# Mutating a nanobody against a helix-turn-helix protein

The nanobody covers a helical surface on a helix-turn-helix protein from Pseudobacteriovorax antillogorgiicola. Two stretches of the target chain form this surface, mixing hydrophobic side chains with polar and charged ones.

Target sequence: MLEIRNQASICFWGTMNDISNQENLIRKNTIGQLIESHRRKNGITQKYLSESLGYASNQIVSNWERGLSQPPVDLLPKLATILKIDRNTLFDVIMDCQHGILELKKRRIKIALQ

Starting nanobody: EVQLVESGGGLVQPGGSLRLSCTASGMTGRIFSMGWYRQAPGNQRELAATIMSFGFTRYADSVKGRFTISRDKNTVYLQMNSLKPEDTAVYYCHLTLFSRSSGFESYWGQGTQVTVSS

Predicted starting complex, target first:
């Protein structure tokens, strides 16, 4: 029976925070940076971008730029058009993000199965 | 200023191998991608291979399985195996940096000649 050490939660909490922070950092440093840099280059606000994509507030774009989430696939063509992002570049950035996150997940799974 | 130093080109027989390297220096930003484009006489410059900051790679269909791109810090390598006459071209190192004010900035090496003679 695997035990969960609740009193070692400081150690496990730090480890869990490191994994979550690492995924968010990868998203921030790939998709997030791409969105923010092109938004700023085009001189538009997070609110304007959010509204152009059909959202009521800027929170969703802020979350993307901070790496807390990523744009849904259905919005990628419109996002690329509004931000004037080369679509091959957008594809590569998203794939690099997924590659980095996949490598983190593979390490977690390998450790869990040992 | 950004400098790209390429090496490893040359003359090789079909079926042979070459390894290109390119070292970047003078960067003021984070490397977003490094890679190689190639241009044969009379053709447009085309992607051969690129590697992104978290390890995603992209290859032209014509080189998949024969070329391998890798990166160690600021140096990118292109291992070219099973070379064909069609691989004859000038190979240009390509660097993309993140720029907060202008998005991405790209830089090109001076190019190195790869000749595969039948």
């Amino acid at each position: 029976m695997l035990e969960i050490r609740n009193q070692a939660s400081i150690c496990f909490w730090g480890t869990m925070n490191d994994i979550s922070n690492q995924e968010n950092l990868i998203r921030k440093n790939t998709i997030g940076q791409l969105i923010e840099s092109h938004r700023r280059k085009n001189g538009i606000t997070q609110k304007y971008l959010s509204e152009s994509l059909g959202y009521a507030s800027n929170q969703i774009v802020s979350n993307w730029e901070r790496g807390l989430s990523q744009p849904p696939v259905d919005l990628l063509p419109k996002l690329a058009t509004i931000l004037k992002i080369d679509r091959n570049t957008l594809f590569d950035v998203i794939m690099d993000c997924q590659h980095g996150i996949l490598e983190l997940k593979k390490r977690r799974i390998k450790i869990a199965l040992q | 200023e950004v400098q790209l130093v390429e090496s490893g080109g040359g003359l090789v027989q079909p079926g042979g191998s070459l390894r290109l390297s390119c070292t970047a220096s003078g960067m003021t930003g984070r490397i977003f991608s490094m890679g190689w484009y190639r241009q044969a006489p009379g053709n447009q410059r085309e992607l051969a291979a690129t590697i992104m900051s978290f390890g995603f790679t992209r290859y032209a269909d014509s080189v998949k399985g024969r070329f391998t791109i890798s990166r160690d810090k600021n140096t990118v390598y292109l291992q070219m195996n099973s070379l064909k006459p069609e691989d004859t071209a000038v190979y240009y190192c390509h660097l993309t940096l993140f720029s907060r004010s202008s998005g991405f900035e790209s830089y090109w090496g001076q190019g190195t000649q790869v000749t595969v003679s039948s």

All structures and binding effects here are computed from models, not measured. Residues are numbered sequentially along each chain, without an antibody numbering scheme. Mutations are always in the binder, and each candidate is compared with the working design, the best so far.

## 1. S53->H

Binder S53, in CDR2, hydrogen-bonds to target D96 through both side chain and backbone. What does histidine do here?

Prediction: The mutation is predicted to be neutral and is not kept. The backbone bond survives, while the side-chain bond goes, as do contacts of binder F54 with target N29 and binder F104 with target T89. The serine hydroxyl appears dispensable.

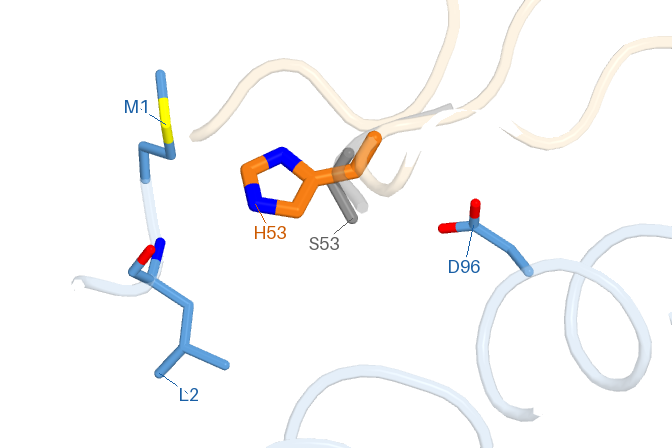
S53->H, with the old side chain gray, the new one orange, and target M1, L2 and D96 blue. Here and below, any dashes link polar atoms that lie close in one sampled model; the text follows the consensus of the predictions, so the two can differ.

## 2. F32->Y/R58->D

What follows from adding a hydroxyl in CDR1 and reversing a charge in CDR2?

Prediction: The candidate scores far below the working design. Binder F32 lay against target V93, and binder R58 formed a salt bridge with target D92; now the nanobody cannot be placed reliably. A hydroxyl beside valine or repulsion between aspartates could be responsible, but the effects are not separated.

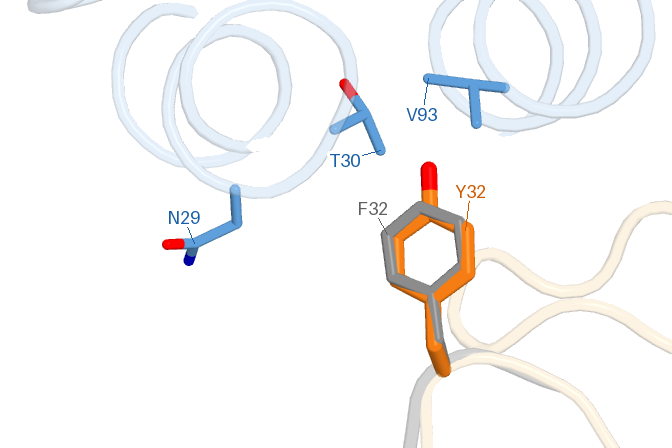
F32->Y, overlaid on the earlier pose, with target N29, T30 and V93.

## 3. R30->L

Binder R30, in CDR1, hydrogen-bonds to target Q33 and the backbone of target N29. How does leucine compare?

Prediction: The predicted effect is positive, and L30 joins the working design. Leucine gives up those bonds but rests against both residues, suggesting that nonpolar contact suits this spot. In CDR3, binder R100 gains a backbone-to-backbone hydrogen bond with target K41 and settles against target R40, despite their like charges.

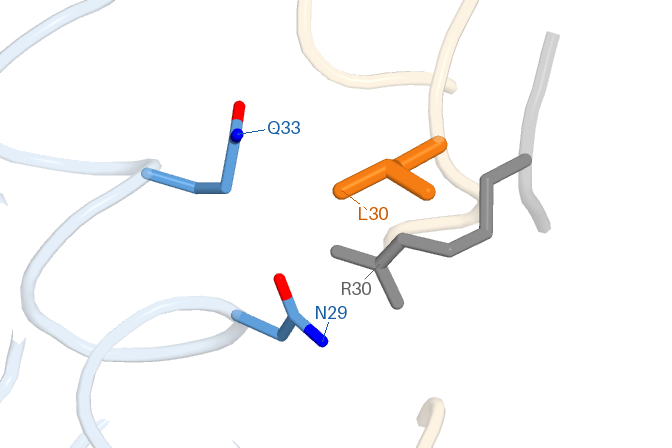
R30->L with target N29 and Q33.

## 4. G103->D

Binder G103, in CDR3, skims target S37, H38 and K41. What happens with an acid here?

Prediction: This mutation is predicted to be deleterious. Aspartate forms a salt bridge with target K41, but binder L30 leaves target Q33 and binder R100 leaves target R40. The new charge pair apparently does not repay the disturbance elsewhere.

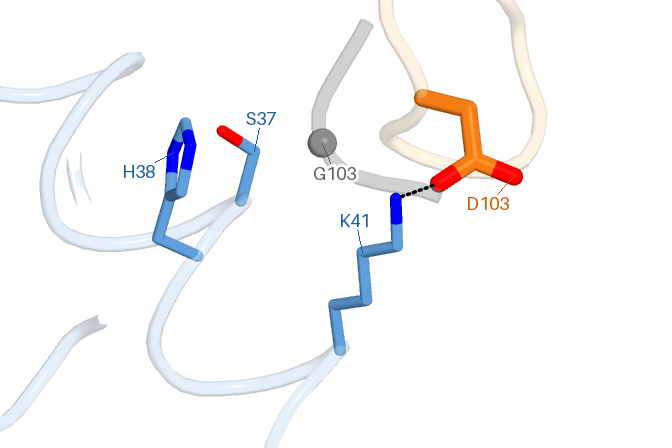
G103->D with target S37, H38 and K41.

## 5. R100->E/G103->S

How does CDR3 respond to a charge reversal and a small polar side chain?

Prediction: The predicted effect is strongly negative. Binder R100 had a salt bridge with target E36, besides contacting target R40 and K41. Neither new residue keeps a stable contact, the pose shifts, and binder L30 and F32 lose target Q33 and T89, respectively. Glutamate may be repelled by target E36, though losing the flexible glycine could also matter.

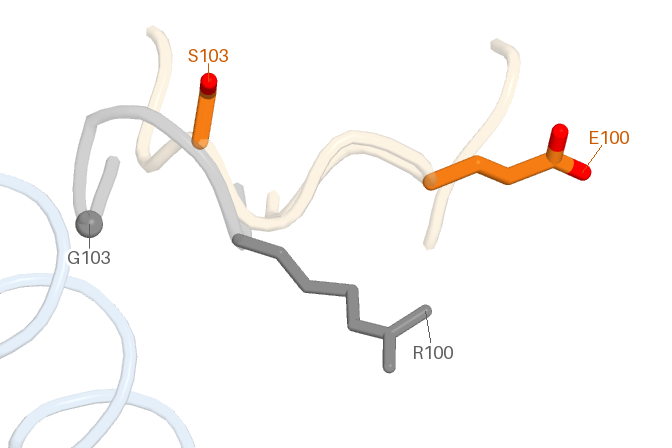
R100->E/G103->S, with the old binder overlaid on the new pose.

## 6. F54->L/R58->N

What comes of shortening two CDR2 side chains?

Prediction: This candidate scores far below the working design. Binder F54 reached target I26, N29 and T30, which leucine misses, although it stays against target D96 and G100. Asparagine only grazes target D92, losing the salt bridge, and the nanobody shifts. Either loss could account for the drop.

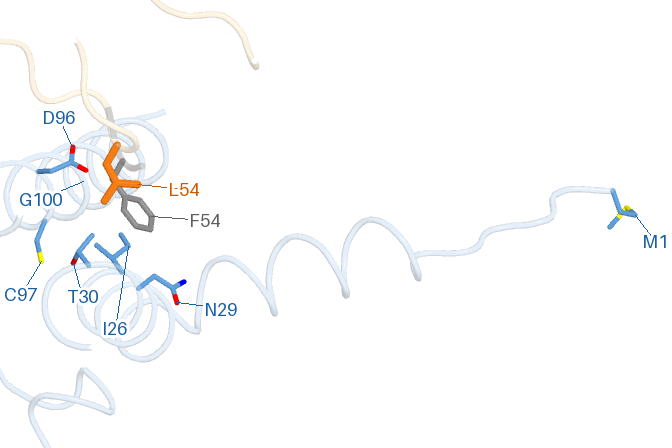
F54->L with target I26, N29, T30, D96 and G100 among the residues drawn.

## 7. F56->K

Binder F56, in CDR2, lies across target D92, M95 and D96. How does lysine fare beside these acids?

Prediction: The predicted effect is negative. Lysine keeps those contacts and adds a salt bridge with target D92, while binder R58 loses its packing there. The ring may cover this surface better, and lysine may compete with arginine for the same acid.

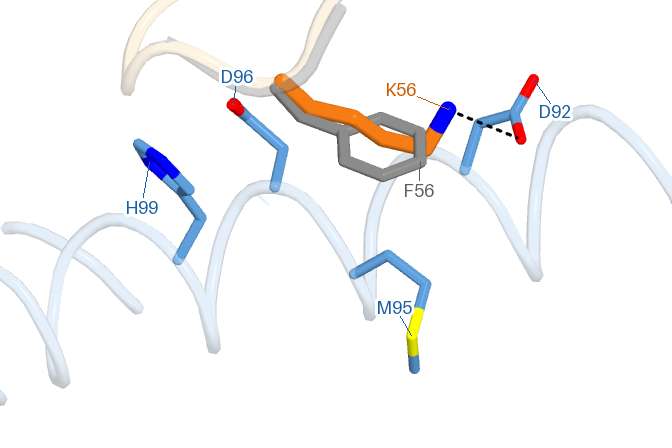
F56->K with target D92, M95, D96 and H99.

## 8. S53->Q/G55->E

What happens when two small CDR2 residues near target D96 become longer and polar?

Prediction: The pair is predicted to be beneficial, and both mutations enter the working design. Each position keeps its backbone hydrogen bond to target D96. Glutamine also leans on target N29 and hydrogen-bonds to its backbone, while binder F54 loses that neighbour. Glutamate adds no contact, but neither mutation is tested alone, so the gain belongs to the pair.

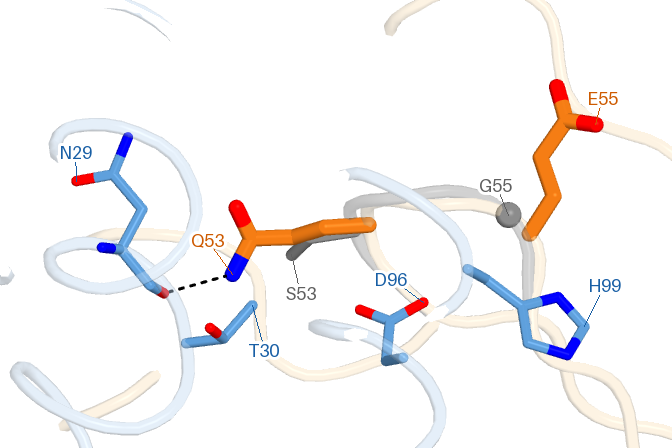
S53->Q/G55->E with target N29, T30, D96 and H99.

## 9. F54->Y

The ring of binder F54 meets target I26, T30, D96 and G100. What does a hydroxyl change?

Prediction: The candidate scores about level with the working design, so phenylalanine stays. Tyrosine preserves the ring contacts, touches and hydrogen-bonds to target N29, and adds a backbone bond to target H99. The new bonds may merely offset the cost of taking polar groups out of water.

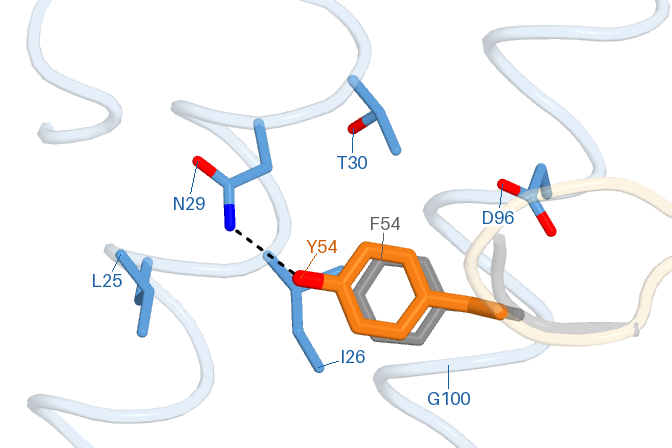
F54->Y with target L25, I26, N29, T30, D96 and G100.

## 10. F32->I/S102->Y

What is the effect of removing a ring from CDR1 and adding one to CDR3?

Prediction: The combination is predicted to be strongly deleterious. Binder F32 rested on target T89 and V93, while binder S102 only brushed target K41. No dependable binding arrangement emerges. The more extensive contacts of F32 make its loss the likelier cause, though this pair alone cannot show that.

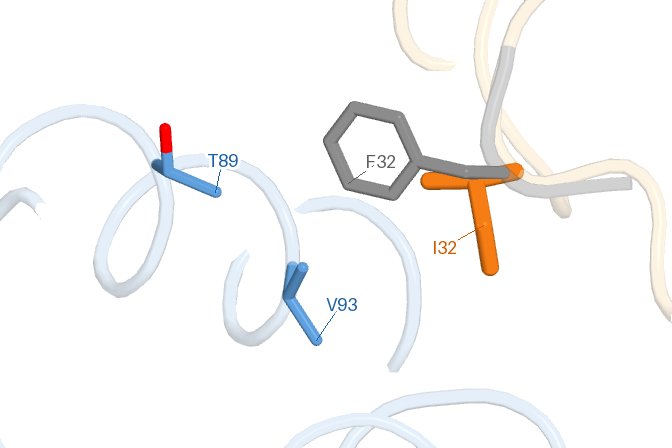
F32->I, overlaid on the earlier pose, with target T89 and V93.

## 11. R100->Q/G103->Y

How does CDR3 fare with an amide replacing arginine and a ring replacing glycine?

Prediction: The candidate falls far below the working design. Glutamine loses the hold on target E36, R40 and K41, and tyrosine merely grazes target S37. As the pose shifts, binder F98 gains target S37 and binder F104 loses target T89. No acid is introduced here, so lost arginine contacts or a constrained loop could explain both this result and candidate 5.

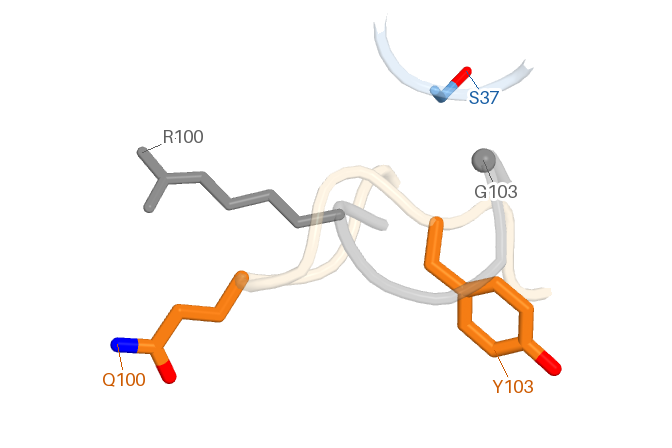
R100->Q/G103->Y with target S37, the old binder overlaid on the new pose.

## 12. F32->M

How does flexible, hydrophobic methionine compare with the ring at binder position 32?

Prediction: The predicted effect is strongly negative. Phenylalanine contacted target T89 and V93, whereas the methionine variant has no reliable placement. This single mutation isolates the position and suggests that it needs the ring's shape as well as hydrophobicity.

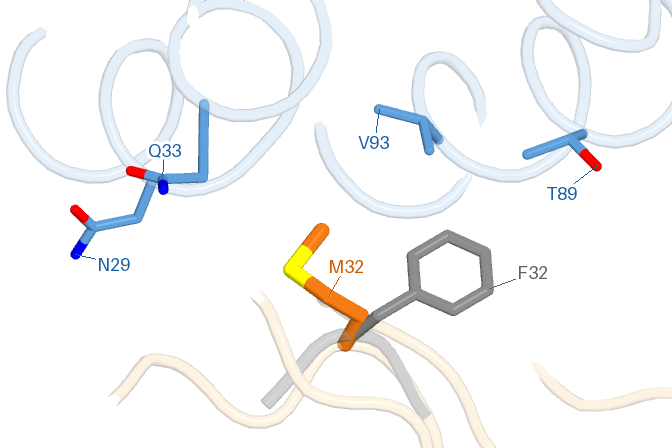
F32->M, overlaid on the earlier pose, with target N29, Q33, T89 and V93.

## 13. F32->L/S102->A

What about leucine at that CDR1 position, together with alanine in CDR3?

Prediction: The pair scores far below the working design, and the modelled complex is again uncertain. Alanine replaces a serine with only marginal contact to target K41. Leucine probably fails to reproduce the ring's fit against target T89 and V93, although it is not tested alone.

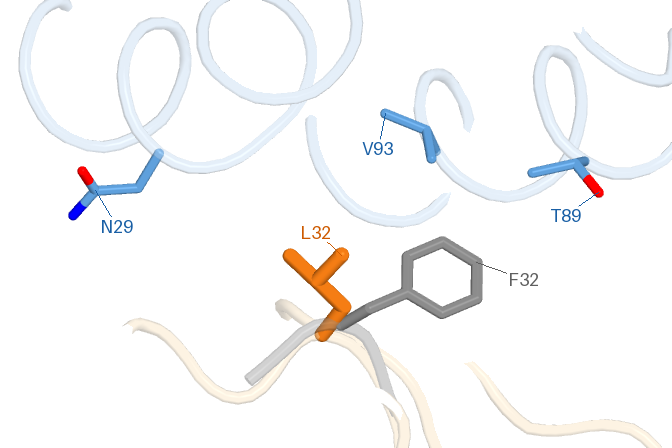
F32->L, overlaid on the earlier pose, with target N29, T89 and V93.

## 14. Q53->Y

Binder Q53 reaches from CDR2 to target N29. What does tyrosine do in its place?

Prediction: This mutation is predicted to be deleterious. The backbone bond to target D96 remains, but both the packing and the hydrogen bond with target N29 disappear. A flexible amide seems to reach that backbone where a rigid ring does not.

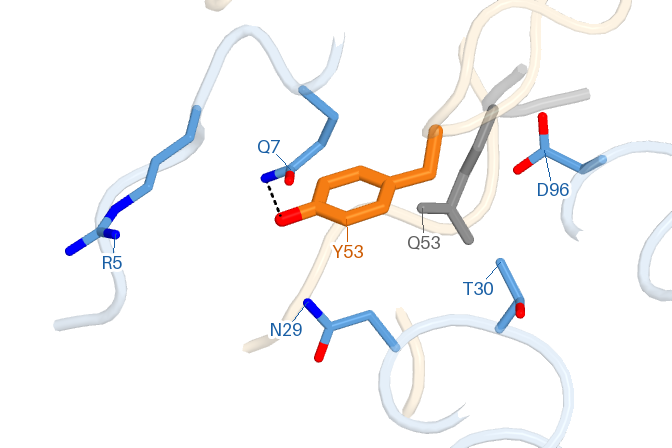
Q53->Y with target R5, Q7, N29, T30 and D96.

## 15. S102->Y

What does tyrosine at binder position 102, in CDR3, do by itself?

Prediction: The predicted effect is neutral, and serine stays. Either side chain makes only glancing contact with target K41. This tolerance points to F32->I as the main source of the drop in candidate 10.

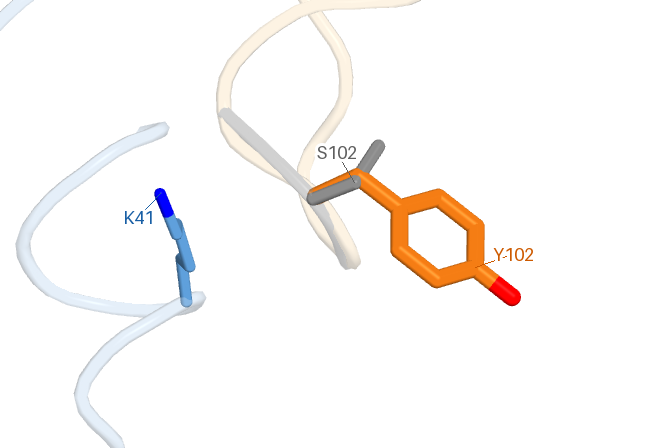
S102->Y with target K41.

## 16. F56->I

What happens when branched isoleucine replaces the ring at binder position 56, in CDR2?

Prediction: The mutation is predicted to be strongly deleterious. Phenylalanine covered target D92, M95 and D96 and bonded to D96 through its backbone; the variant yields no trustworthy pose. Since lysine retained those contacts at a smaller cost, isoleucine's shorter reach or its branching near the backbone may be the problem.

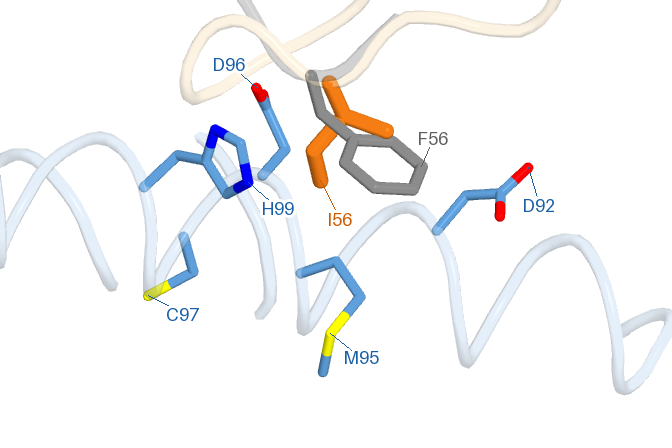
F56->I, overlaid on the earlier pose, with target D92, M95, D96, C97 and H99.

## 17. S99->R

Binder S99, in CDR3, lightly touches target S37. What follows from a long, positive side chain here?

Prediction: The candidate scores far below the working design. Arginine finds no lasting partner, and binder L30, F32 and Q53 lose their packing against target Q33, T89 and N29, respectively. The local contacts do not explain why the losses extend to other loops.

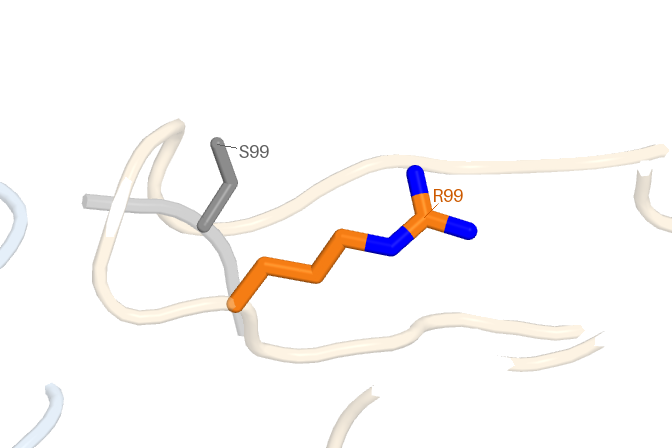
S99->R, with the old binder overlaid on the new pose.

## The resulting design and its interface

The best design is candidate 8, carrying R30->L/S53->Q/G55->E. It scores above the starting nanobody, and its interface is predicted with confidence.

Final sequence: EVQLVESGGGLVQPGGSLRLSCTASGMTGLIFSMGWYRQAPGNQRELAATIMQFEFTRYADSVKGRFTISRDKNTVYLQMNSLKPEDTAVYYCHLTLFSRSSGFESYWGQGTQVTVSS

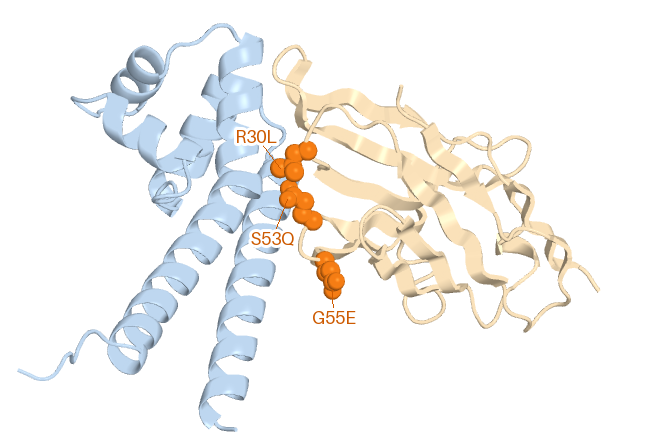
The final complex, with the target pale blue, the binder pale orange, and side chains that differ from the start as orange spheres.

The predictions favor aromatic rings against the target helix bearing T89 to D96: binder F32 on target T89 and V93, and binder F56 across target D92, M95 and D96. Binder M52 adds packing on that helix, while the backbone of binder positions 53 to 56 hydrogen-bonds to target D96. Binder position 54 accepts phenylalanine or tyrosine. Near target N29, the models prefer leucine to arginine at binder position 30, and favor glutamine at 53, introduced together with glutamate at 55.

They also favor keeping binder R58 and R100 opposite target D92 and E36, though each is changed only alongside another mutation. Binder F98 and F104 cover the patch around target L34, but remain untested.

The changes to avoid, by these predictions, are non-aromatic replacements at binder positions 32 and 56, tyrosine at 53, arginine at 99, and probably any side chain at G103. A new salt bridge is not enough by itself: those formed at binder positions 56 and 103 both come with lost packing elsewhere and weaker predicted binding.